# Designing a nanobody against a VapC family toxin

The target is a type II toxin-antitoxin system VapC family toxin from the DPANN group.

Target sequence: MGYLIDTSILIEIENNNHRIIEEIEKLRHSAETNLFISIFNFCEIYYGAINKNEKNKSKTVERLNEYDLLNTTQKTGKIFCELLCELKKAGKLIPYFDLFIAAIAVENNLTLITGDNHFRNISRLHQVILTI

Starting nanobody, numbered sequentially along its chain: EVQLVESGGGLVQAGGSLRLFCAASGFTVSDYHMAWLRQAPGKRREWVALIFDSGSAVYADSVKDRFTISRDNAKNTVSLQMNSLKPEDTAIYFCARVEGVFPSLWGQGTQVTVSS

Here is the predicted structure of the unmutated complex.
């Protein structure tokens, strides 16, 4: 069992937020528990990095390489559409990037660690919401 | 050369104490988060204590109030004082340098055996 780390939490780790780092260590218990990011989390972090100096871009990519990266599949798309329909009927739509991140987490049986409350309306998603 | 070397392990009776040491070379310990982890036979390596670059420390629930992580910047060492030892504390103890949430450097480990 592993954890998918959302962009909001990745940012706090990069900013050396000790409380967030402590929470991650407590959740995984073992140094060998896999930490994942989605391609969408990579995009969000990398986009921020390319708008800054070259040194920050290089260090950011090196740190992201420590995570196991999950890409999309056709199954991701099917889950995304199912979740989209459910949220639309409930009037609780969330941004598409977040919905894809949720779909990847559901597809891979991962627990999402996030600072964003947007995810709480997705009952199929195992999640831990951390206060930033 | 960048390395971590643990020492201070051994055999101790339940209720006893040990102090582990981690000597760092090639980098300054106060520039990083430093951690102690342990691995019992047949188990995964679990975190025990973390000392942040600021000097503040956090502990796993299982060792809280019994273990103390500390840092000696002049000697460039990290130590783990282990009191009130229990047989379940038996493990190989590893020192690690931590960047973000990932160990970036490991020591070789030192064995701690607590007999009942």
């Amino acid at each position: 069992m592993g954890y998918l780390i959302d962009t909001s939490i990745l940012i706090e780790i990069e900013n050396n937020n000790h409380r967030i780092i402590e929470e991650i260590e407590k959740l995984r218990h073992s140094a060998e528990t896999n930490l994942f990011i989605s391609i969408f989390n990579f995009c969000e972090i990398y986009y921020g990095a390319i708008n800054k100096n070259e040194k920050n871009k290089s260090k950011t990519v090196e740190r992201l390489n420590e995570y196991d990266l999950l890409n999309t599949t056709q199954k991701t798309g099917k889950i995304f559409c199912e979740l989209l329909c459910e949220l639309k009927k409930a009037g609780k739509l969330i941004p598409y990037f977040d919905l894809f991140i949720a779909a990847i987490a559901v597809e891979n049986n991962l627990t999402l660690i996030t600072g964003d409350n947007h995810f709480r309306n997705i009952s199929r998603l195992h999640q831990v919401i951390l206060t930033i | 050369e960048v390395q971590l070397v643990e020492s201070g392990g051994g055999l101790v009776q339940a209720g006893g104490s040990l102090r582990l040491f981690c000597a760092a070379s090639g980098f300054t310990v106060s520039d990083y988060h430093m951690a102690w982890l342990r691995q019992a036979p047949g188990k995964r390596r679990e975190w025990v204590a973390l000392i942040f670059d600021s000097g503040s420390a956090v502990y796993a629930d299982s060792v809280k109030d019994r273990f103390t992580i500390s840092r000696d910047n002049a000697k460039n060492t990290v130590s783990l004082q282990m009191n009130s030892l229990k047989p379940e504390d038996t493990a190989i103890y590893f020192c690690a340098r931590v960047e973000g949430v990932f160990p970036s450097l490991w020591g070789q480990g030192t064995q701690v055996t607590v007999s009942s």

All structures and outcomes here are predictions drawn from a modelled interface, not measurements.

## CDR2 and the base of CDR3

Problem 1. What happens on changing the binder's phenylalanine 52 to tyrosine, in CDR2?

Solution. The result is a large predicted loss. Phe52 rests against target His18 and Ile21, whereas the Tyr52 design cannot be placed reliably on the target. An added hydroxyl may disturb this partly nonpolar contact, but there is no dependable structure to show how.

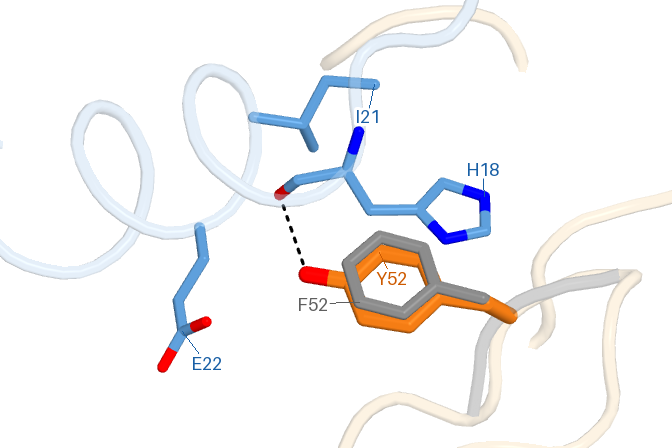
Phenylalanine 52 to tyrosine, with the old side chain gray, the new one orange, and target His18, Ile21 and Glu22 blue. Dashes in these pictures mark polar contacts in a single prediction; a bond that most other predictions lack is treated as absent in the text.

Problem 2. How does the binder respond to changing valine 98 to tyrosine, in CDR3?

Solution. This substitution is expected to enhance affinity. Val98 has no steady partner, while Tyr98 lies against target Glu25 and hydrogen-bonds to it, probably helped by its longer reach and hydroxyl donor. Binder Arg45 also gains a backbone hydrogen bond to target Glu32, and binder Trp47 meets target Lys26. This design replaces the start as the reference, the best so far, on which further trials build.

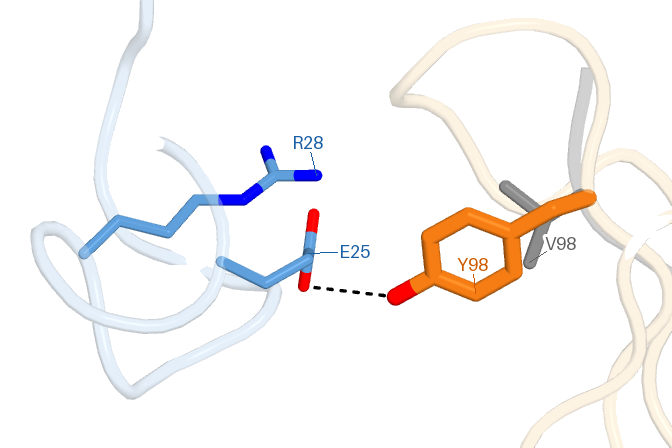
Valine 98 to tyrosine, with target Glu25 and Arg28.

Problem 3. What follows from changing aspartate 53 to arginine in CDR2?

Solution. The modelled interaction gets weaker. Asp53 hydrogen-bonds to target Asn16 and His18, but Arg53 only grazes Asn16. A short hydrogen-bond acceptor seems to suit these partners better than a long, positively charged donor.

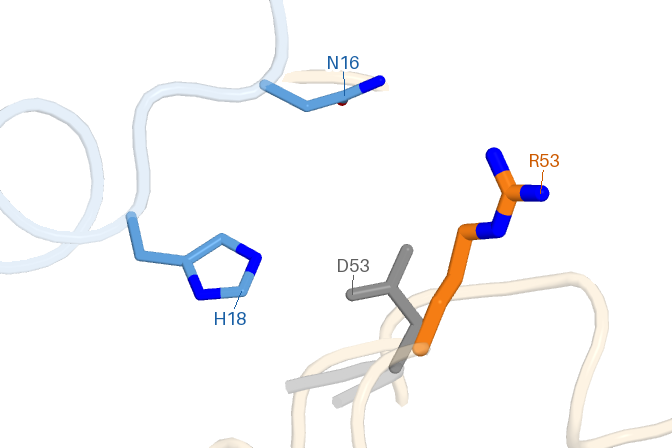
Aspartate 53 to arginine, with target Asn16 and His18.

Problem 4. Next along CDR2, what is the effect of serine 54 to proline?

Solution. It is predicted to be very harmful. Ser54 only brushes target His18, and Pro54 has no lasting contact. However, neighbouring Asp53 loses its hydrogen bonds to target Asn16 and His18, and binder Arg44 loses its bond to the backbone of target Glu32. Proline's rigid ring may bend the loop out of position.

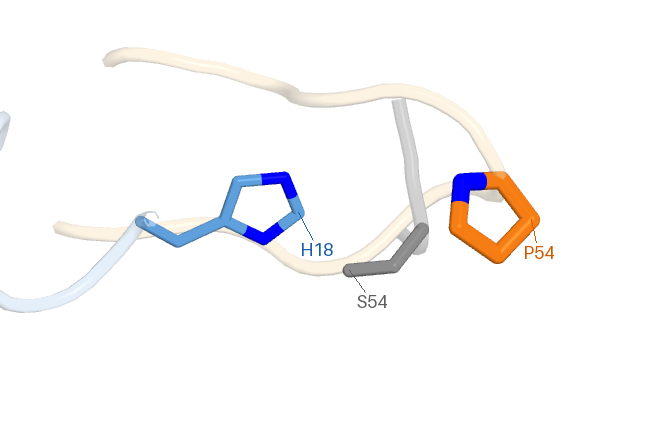
Serine 54 to proline, with target His18.

## The CDR3 tip and nearby positions

Problem 5. What does changing valine 101 to isoleucine do in CDR3?

Solution. The substitution is predicted to be harmless, with no clear benefit, so Val101 stays. Both residues contact target Ile13, Ile21 and Leu35 and bond through their backbone to target Arg28. Isoleucine trades target Ile24 for Tyr67, apparently an even exchange on this hydrophobic surface.

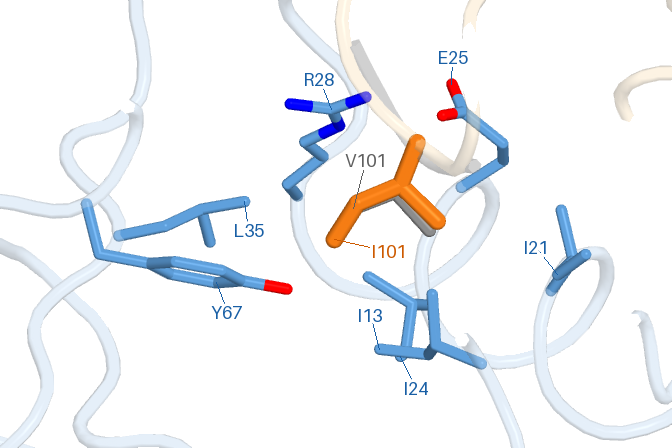
Valine 101 to isoleucine, with target Ile13, Ile21, Ile24, Glu25, Arg28, Leu35 and Tyr67.

Problem 6. How does phenylalanine 102 to leucine fare, also in CDR3?

Solution. Predicted affinity is essentially unchanged, and the reference keeps Phe102. The ring lies against target Leu35, Glu66 and Tyr67, while leucine retains Glu66 and Tyr67. A sizeable nonpolar side chain appears sufficient here, even without aromatic character.

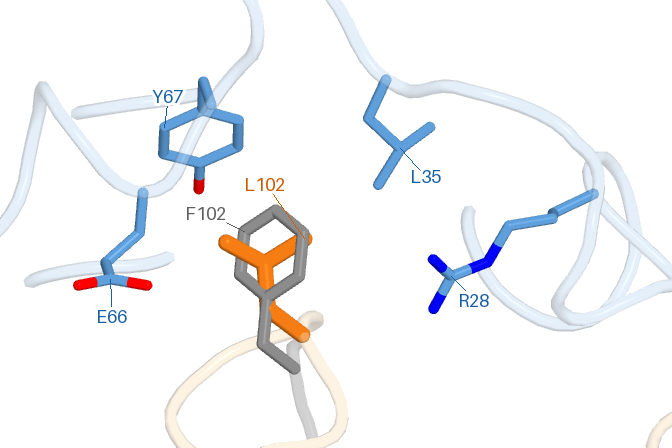
Phenylalanine 102 to leucine, with target Arg28, Leu35, Glu66 and Tyr67.

Problem 7. In CDR1, what comes of changing histidine 33 to glutamate?

Solution. Affinity is expected to fall sharply. In the reference, His33 hydrogen-bonds to target Asn16 and leans on His18; with Glu33, no trustworthy bound arrangement emerges. A negative charge may be unwelcome near binder Asp53 or target Glu25, though no contacts confirm this.

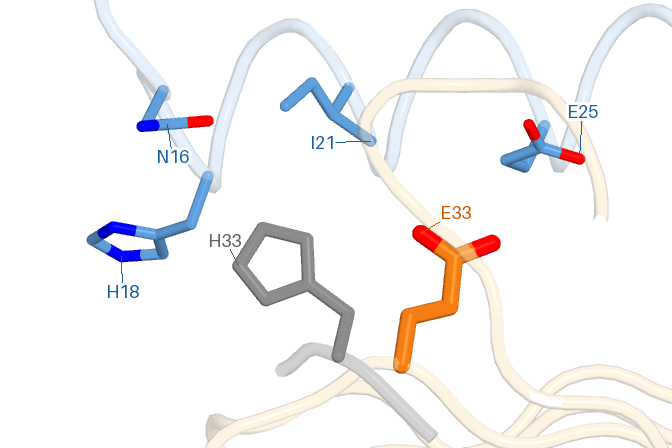
Histidine 33 to glutamate, with target Asn16, His18, Ile21 and Glu25.

Problem 8. What if CDR3 takes both tyrosine 98 to valine and phenylalanine 102 to valine?

Solution. The modelled interaction gets much weaker. Position 98 loses its hydrogen bond and packing with target Glu25. Val102 keeps target Glu66 but loses Leu35 and Tyr67, although binder Val101 picks up Tyr67. Binder Arg44 also loses its bond to the backbone of target Glu32. Both shorter side chains plausibly contribute, but this trial cannot divide the loss between them.

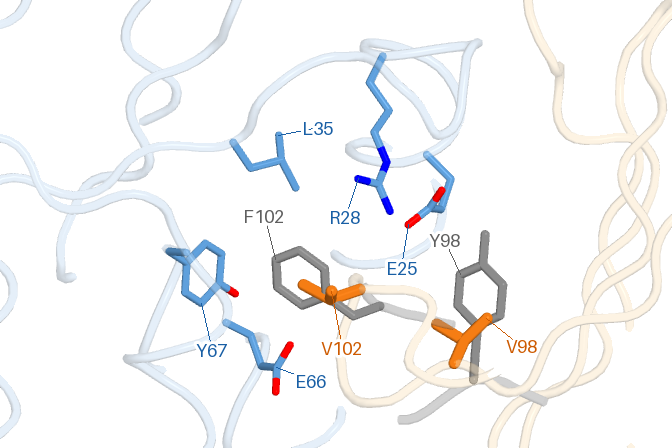
Tyrosine 98 to valine and phenylalanine 102 to valine, with target Glu25, Arg28, Leu35, Glu66 and Tyr67.

Problem 9. At the same binder positions, how do tyrosine 98 to histidine and phenylalanine 102 to tryptophan fare?

Solution. Together they give a predicted loss. His98 only skims target Glu25, without tyrosine's hydrogen bond, while Trp102 preserves contact with target Leu35, Glu66 and Tyr67. Binder Arg44 again loses its bond to the target's Glu32 backbone. The contacts point toward position 98, but neither substitution is isolated.

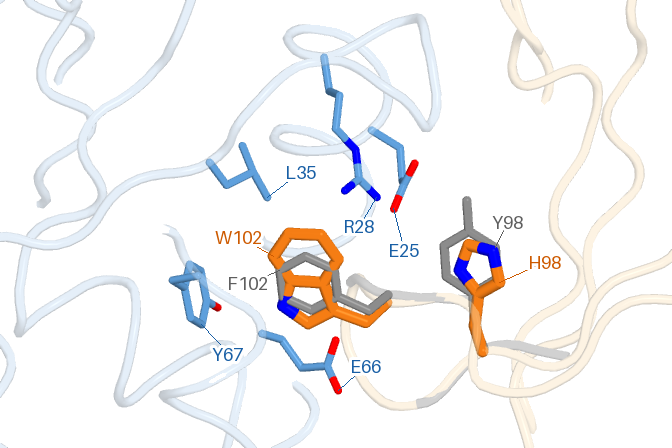
Tyrosine 98 to histidine and phenylalanine 102 to tryptophan, with target Glu25, Arg28, Leu35, Glu66 and Tyr67.

## Around target Asn16 and His18

Problem 10. Back in CDR2, what is the effect of phenylalanine 52 to valine?

Solution. A large loss is predicted. Where Phe52 sits against target His18 and Ile21, the Val52 design yields no reliable complex. Valine may be too short to span that surface, though the new contacts are unknown.

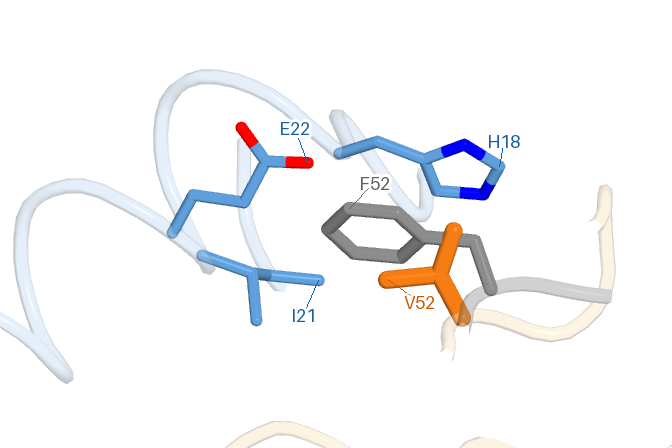
Phenylalanine 52 to valine, with target His18, Ile21 and Glu22.

Problem 11. What about changing the binder's phenylalanine 52 to leucine?

Solution. This is expected to reduce affinity. Leu52 keeps target His18 but exchanges Ile21 for Glu22. Binder Leu50, Ser56 and Val58 gain contacts with target Glu25, Glu22 and Lys26, respectively, while binder Arg44 and Arg45 lose hydrogen bonds to target Glu32 and Ala31. The nanobody seems to settle differently without the flat ring, so Phe52 stays.

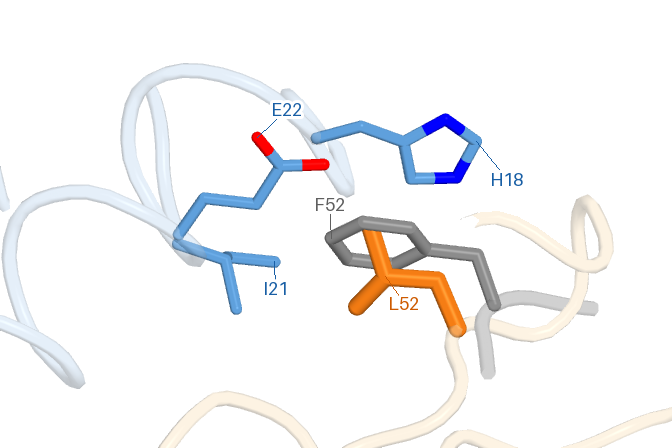
Phenylalanine 52 to leucine, with target His18, Ile21 and Glu22.

Problem 12. What results from pairing histidine 33 to glutamine in CDR1 with phenylalanine 102 to methionine in CDR3?

Solution. The pair is predicted to be harmful. Gln33 preserves the hydrogen bond to target Asn16 but not the packing against His18. Met102 retains target Leu35, Glu66 and Tyr67. Binder Val101 gains target Tyr67, and binder Trp47 loses target Lys26. Replacing rings with flexible chains may loosen the fit at either position.

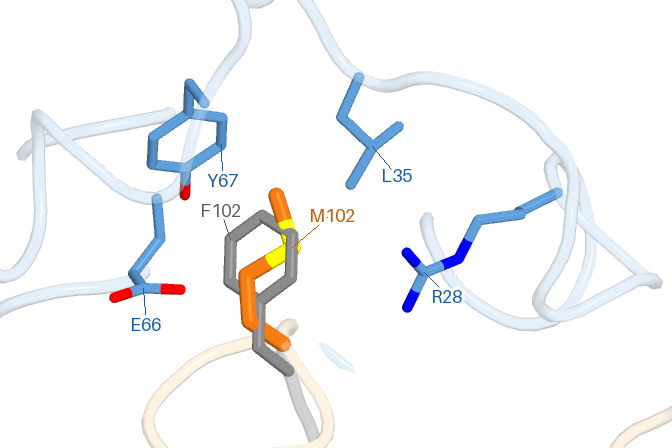
Phenylalanine 102 to methionine, with target Arg28, Leu35, Glu66 and Tyr67.

Problem 13. What happens when CDR3 changes glycine 100 to arginine?

Solution. The modelled interaction gets stronger, and Arg100 joins the reference. Gly100 hardly reaches target Ile13 and Ile21. Arg100 hydrogen-bonds to the backbone of target Ile13 and Glu14 and lies against those residues, Asn16 and Arg63. Its long chain and hydrogen-bond donors apparently outweigh any repulsion from the nearby positive charge of Arg63.

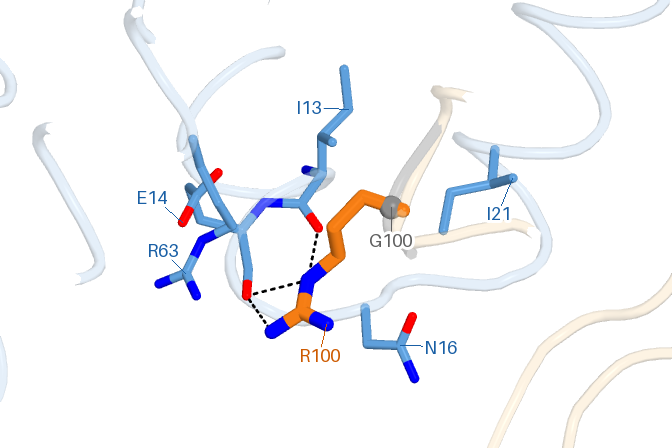
Glycine 100 to arginine, with target Ile13, Glu14, Asn16, Ile21 and Arg63.

## CDR3 and the helix carrying target Arg63

Problem 14. How does the binder respond to phenylalanine 52 to tyrosine together with phenylalanine 102 to histidine?

Solution. The combination is expected to reduce affinity. Tyr52 now has a defined position, keeping target His18 and Ile21 and adding a hydrogen bond to the His18 backbone. His102 retains target Glu66 and Tyr67 but loses Leu35. Binder Val101 gains target Tyr67, while binder Arg44 loses its salt bridge to target Glu32. Greater polarity at either substituted site could be responsible; losing Leu35 seems insufficient, since Leu102 does so without a predicted cost.

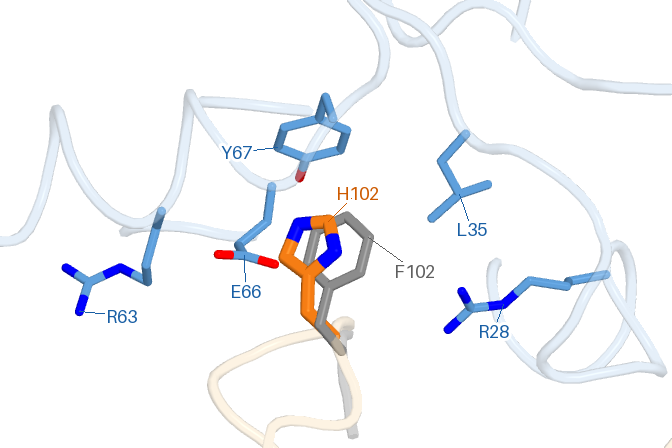
Phenylalanine 102 to histidine, with target Arg28, Leu35, Arg63, Glu66 and Tyr67.

Problem 15. What follows from combining valine 101 to isoleucine and phenylalanine 102 to tryptophan in CDR3?

Solution. There is a predicted gain, and both substitutions enter the reference. Ile101 keeps target Ile13, Ile21 and its backbone bond to Arg28, but drops Ile24 and Leu35. Trp102 retains target Leu35, Glu66 and Tyr67. Elsewhere, binder Arg44 loses its salt bridge to target Glu32, binder Glu46 its hydrogen bond to target His29, and binder Tyr98 its packing against target Glu25. These contacts do not explain the gain. The larger side chains may fill the surface better together, but neither can take sole credit.

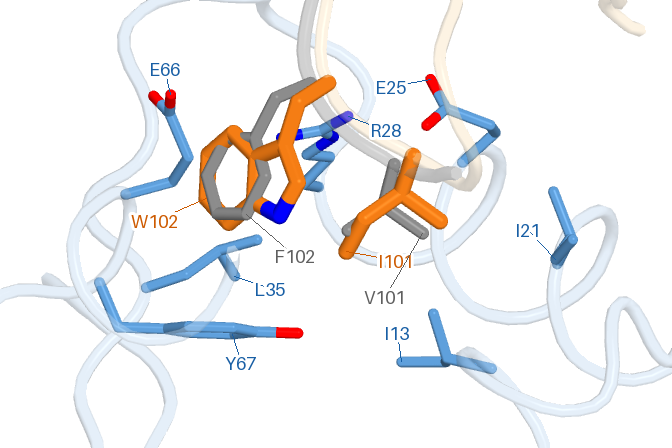
Valine 101 to isoleucine and phenylalanine 102 to tryptophan, with target Ile13, Ile21, Glu25, Arg28, Leu35, Glu66 and Tyr67.

Problem 16. With this CDR3, what does tyrosine 98 to asparagine do?

Solution. It is predicted to be neutral, so Tyr98 stays. Tyrosine now only brushes target Glu25 and Arg28, and asparagine likewise grazes Glu25, suggesting there is little left to lose. Salt bridges appear from binder Arg44 to target Glu32 and from binder Glu99 to target Arg63, with no net predicted benefit.

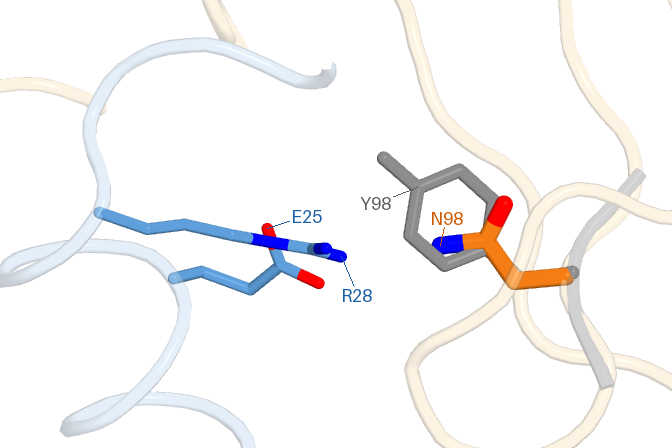
Tyrosine 98 to asparagine, with target Glu25 and Arg28.

Problem 17. What is the effect of glutamate 99 to glycine in CDR3?

Solution. The substitution is expected to reduce affinity greatly. Glu99 makes only glancing contact with target Lys59 and Arg63, and Gly99 has no stable partner. Neighbouring Arg100 also stops packing against target Glu14 and Arg63. Glutamate may offset the cluster of positive charges, or glycine may make the loop too flexible to hold Arg100 in place.

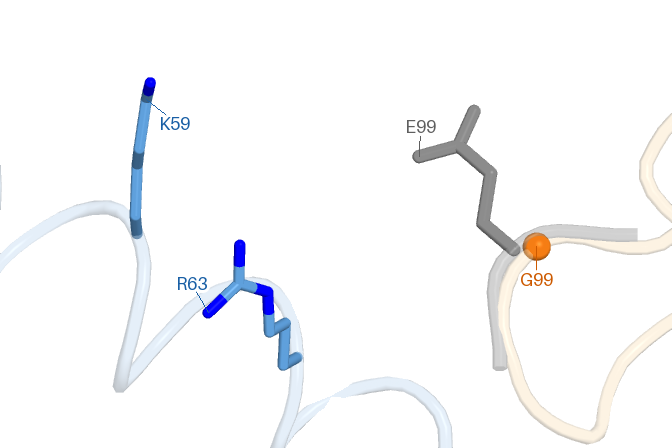
Glutamate 99 to glycine, with target Lys59 and Arg63.

## The whole interface

The best design is the reference from trial 15, a large predicted gain over the start with a confidently modelled interface. It carries valine 98 to tyrosine, glycine 100 to arginine, valine 101 to isoleucine and phenylalanine 102 to tryptophan.

Final sequence: EVQLVESGGGLVQAGGSLRLFCAASGFTVSDYHMAWLRQAPGKRREWVALIFDSGSAVYADSVKDRFTISRDNAKNTVSLQMNSLKPEDTAIYFCARYERIWPSLWGQGTQVTVSS

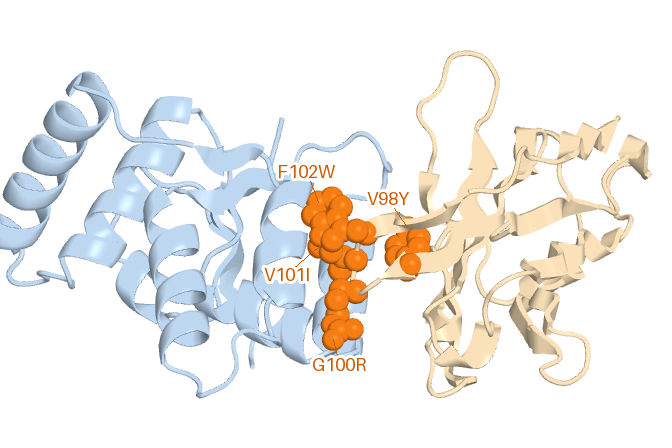
The final complex, with the target pale blue, the binder pale orange and side chains that differ from the start as orange spheres.

In CDR3, the predictions favor Arg100 reaching the target backbone at Ile13 and Glu14, with Glu99 beside it. Binder position 101 suits a branched hydrophobic residue against target Ile13 and Ile21, and position 102 a bulky one against target Leu35, Glu66 and Tyr67, with isoleucine and tryptophan the best pair tried. Binder Tyr98 appears helpful while it reaches target Glu25, but is replaceable by asparagine in the final loop.

Elsewhere, the predictions favor keeping binder Phe52 against target His18 and Ile21, and binder His33 and Asp53 as hydrogen-bond partners around target Asn16. Framework Arg44, Arg45 and Trp47 also contact the target, though no trial substitutes them. The changes to avoid in the binder are smaller or more polar residues at 52, glutamate at 33, arginine at 53, proline at 54 and glycine at 99.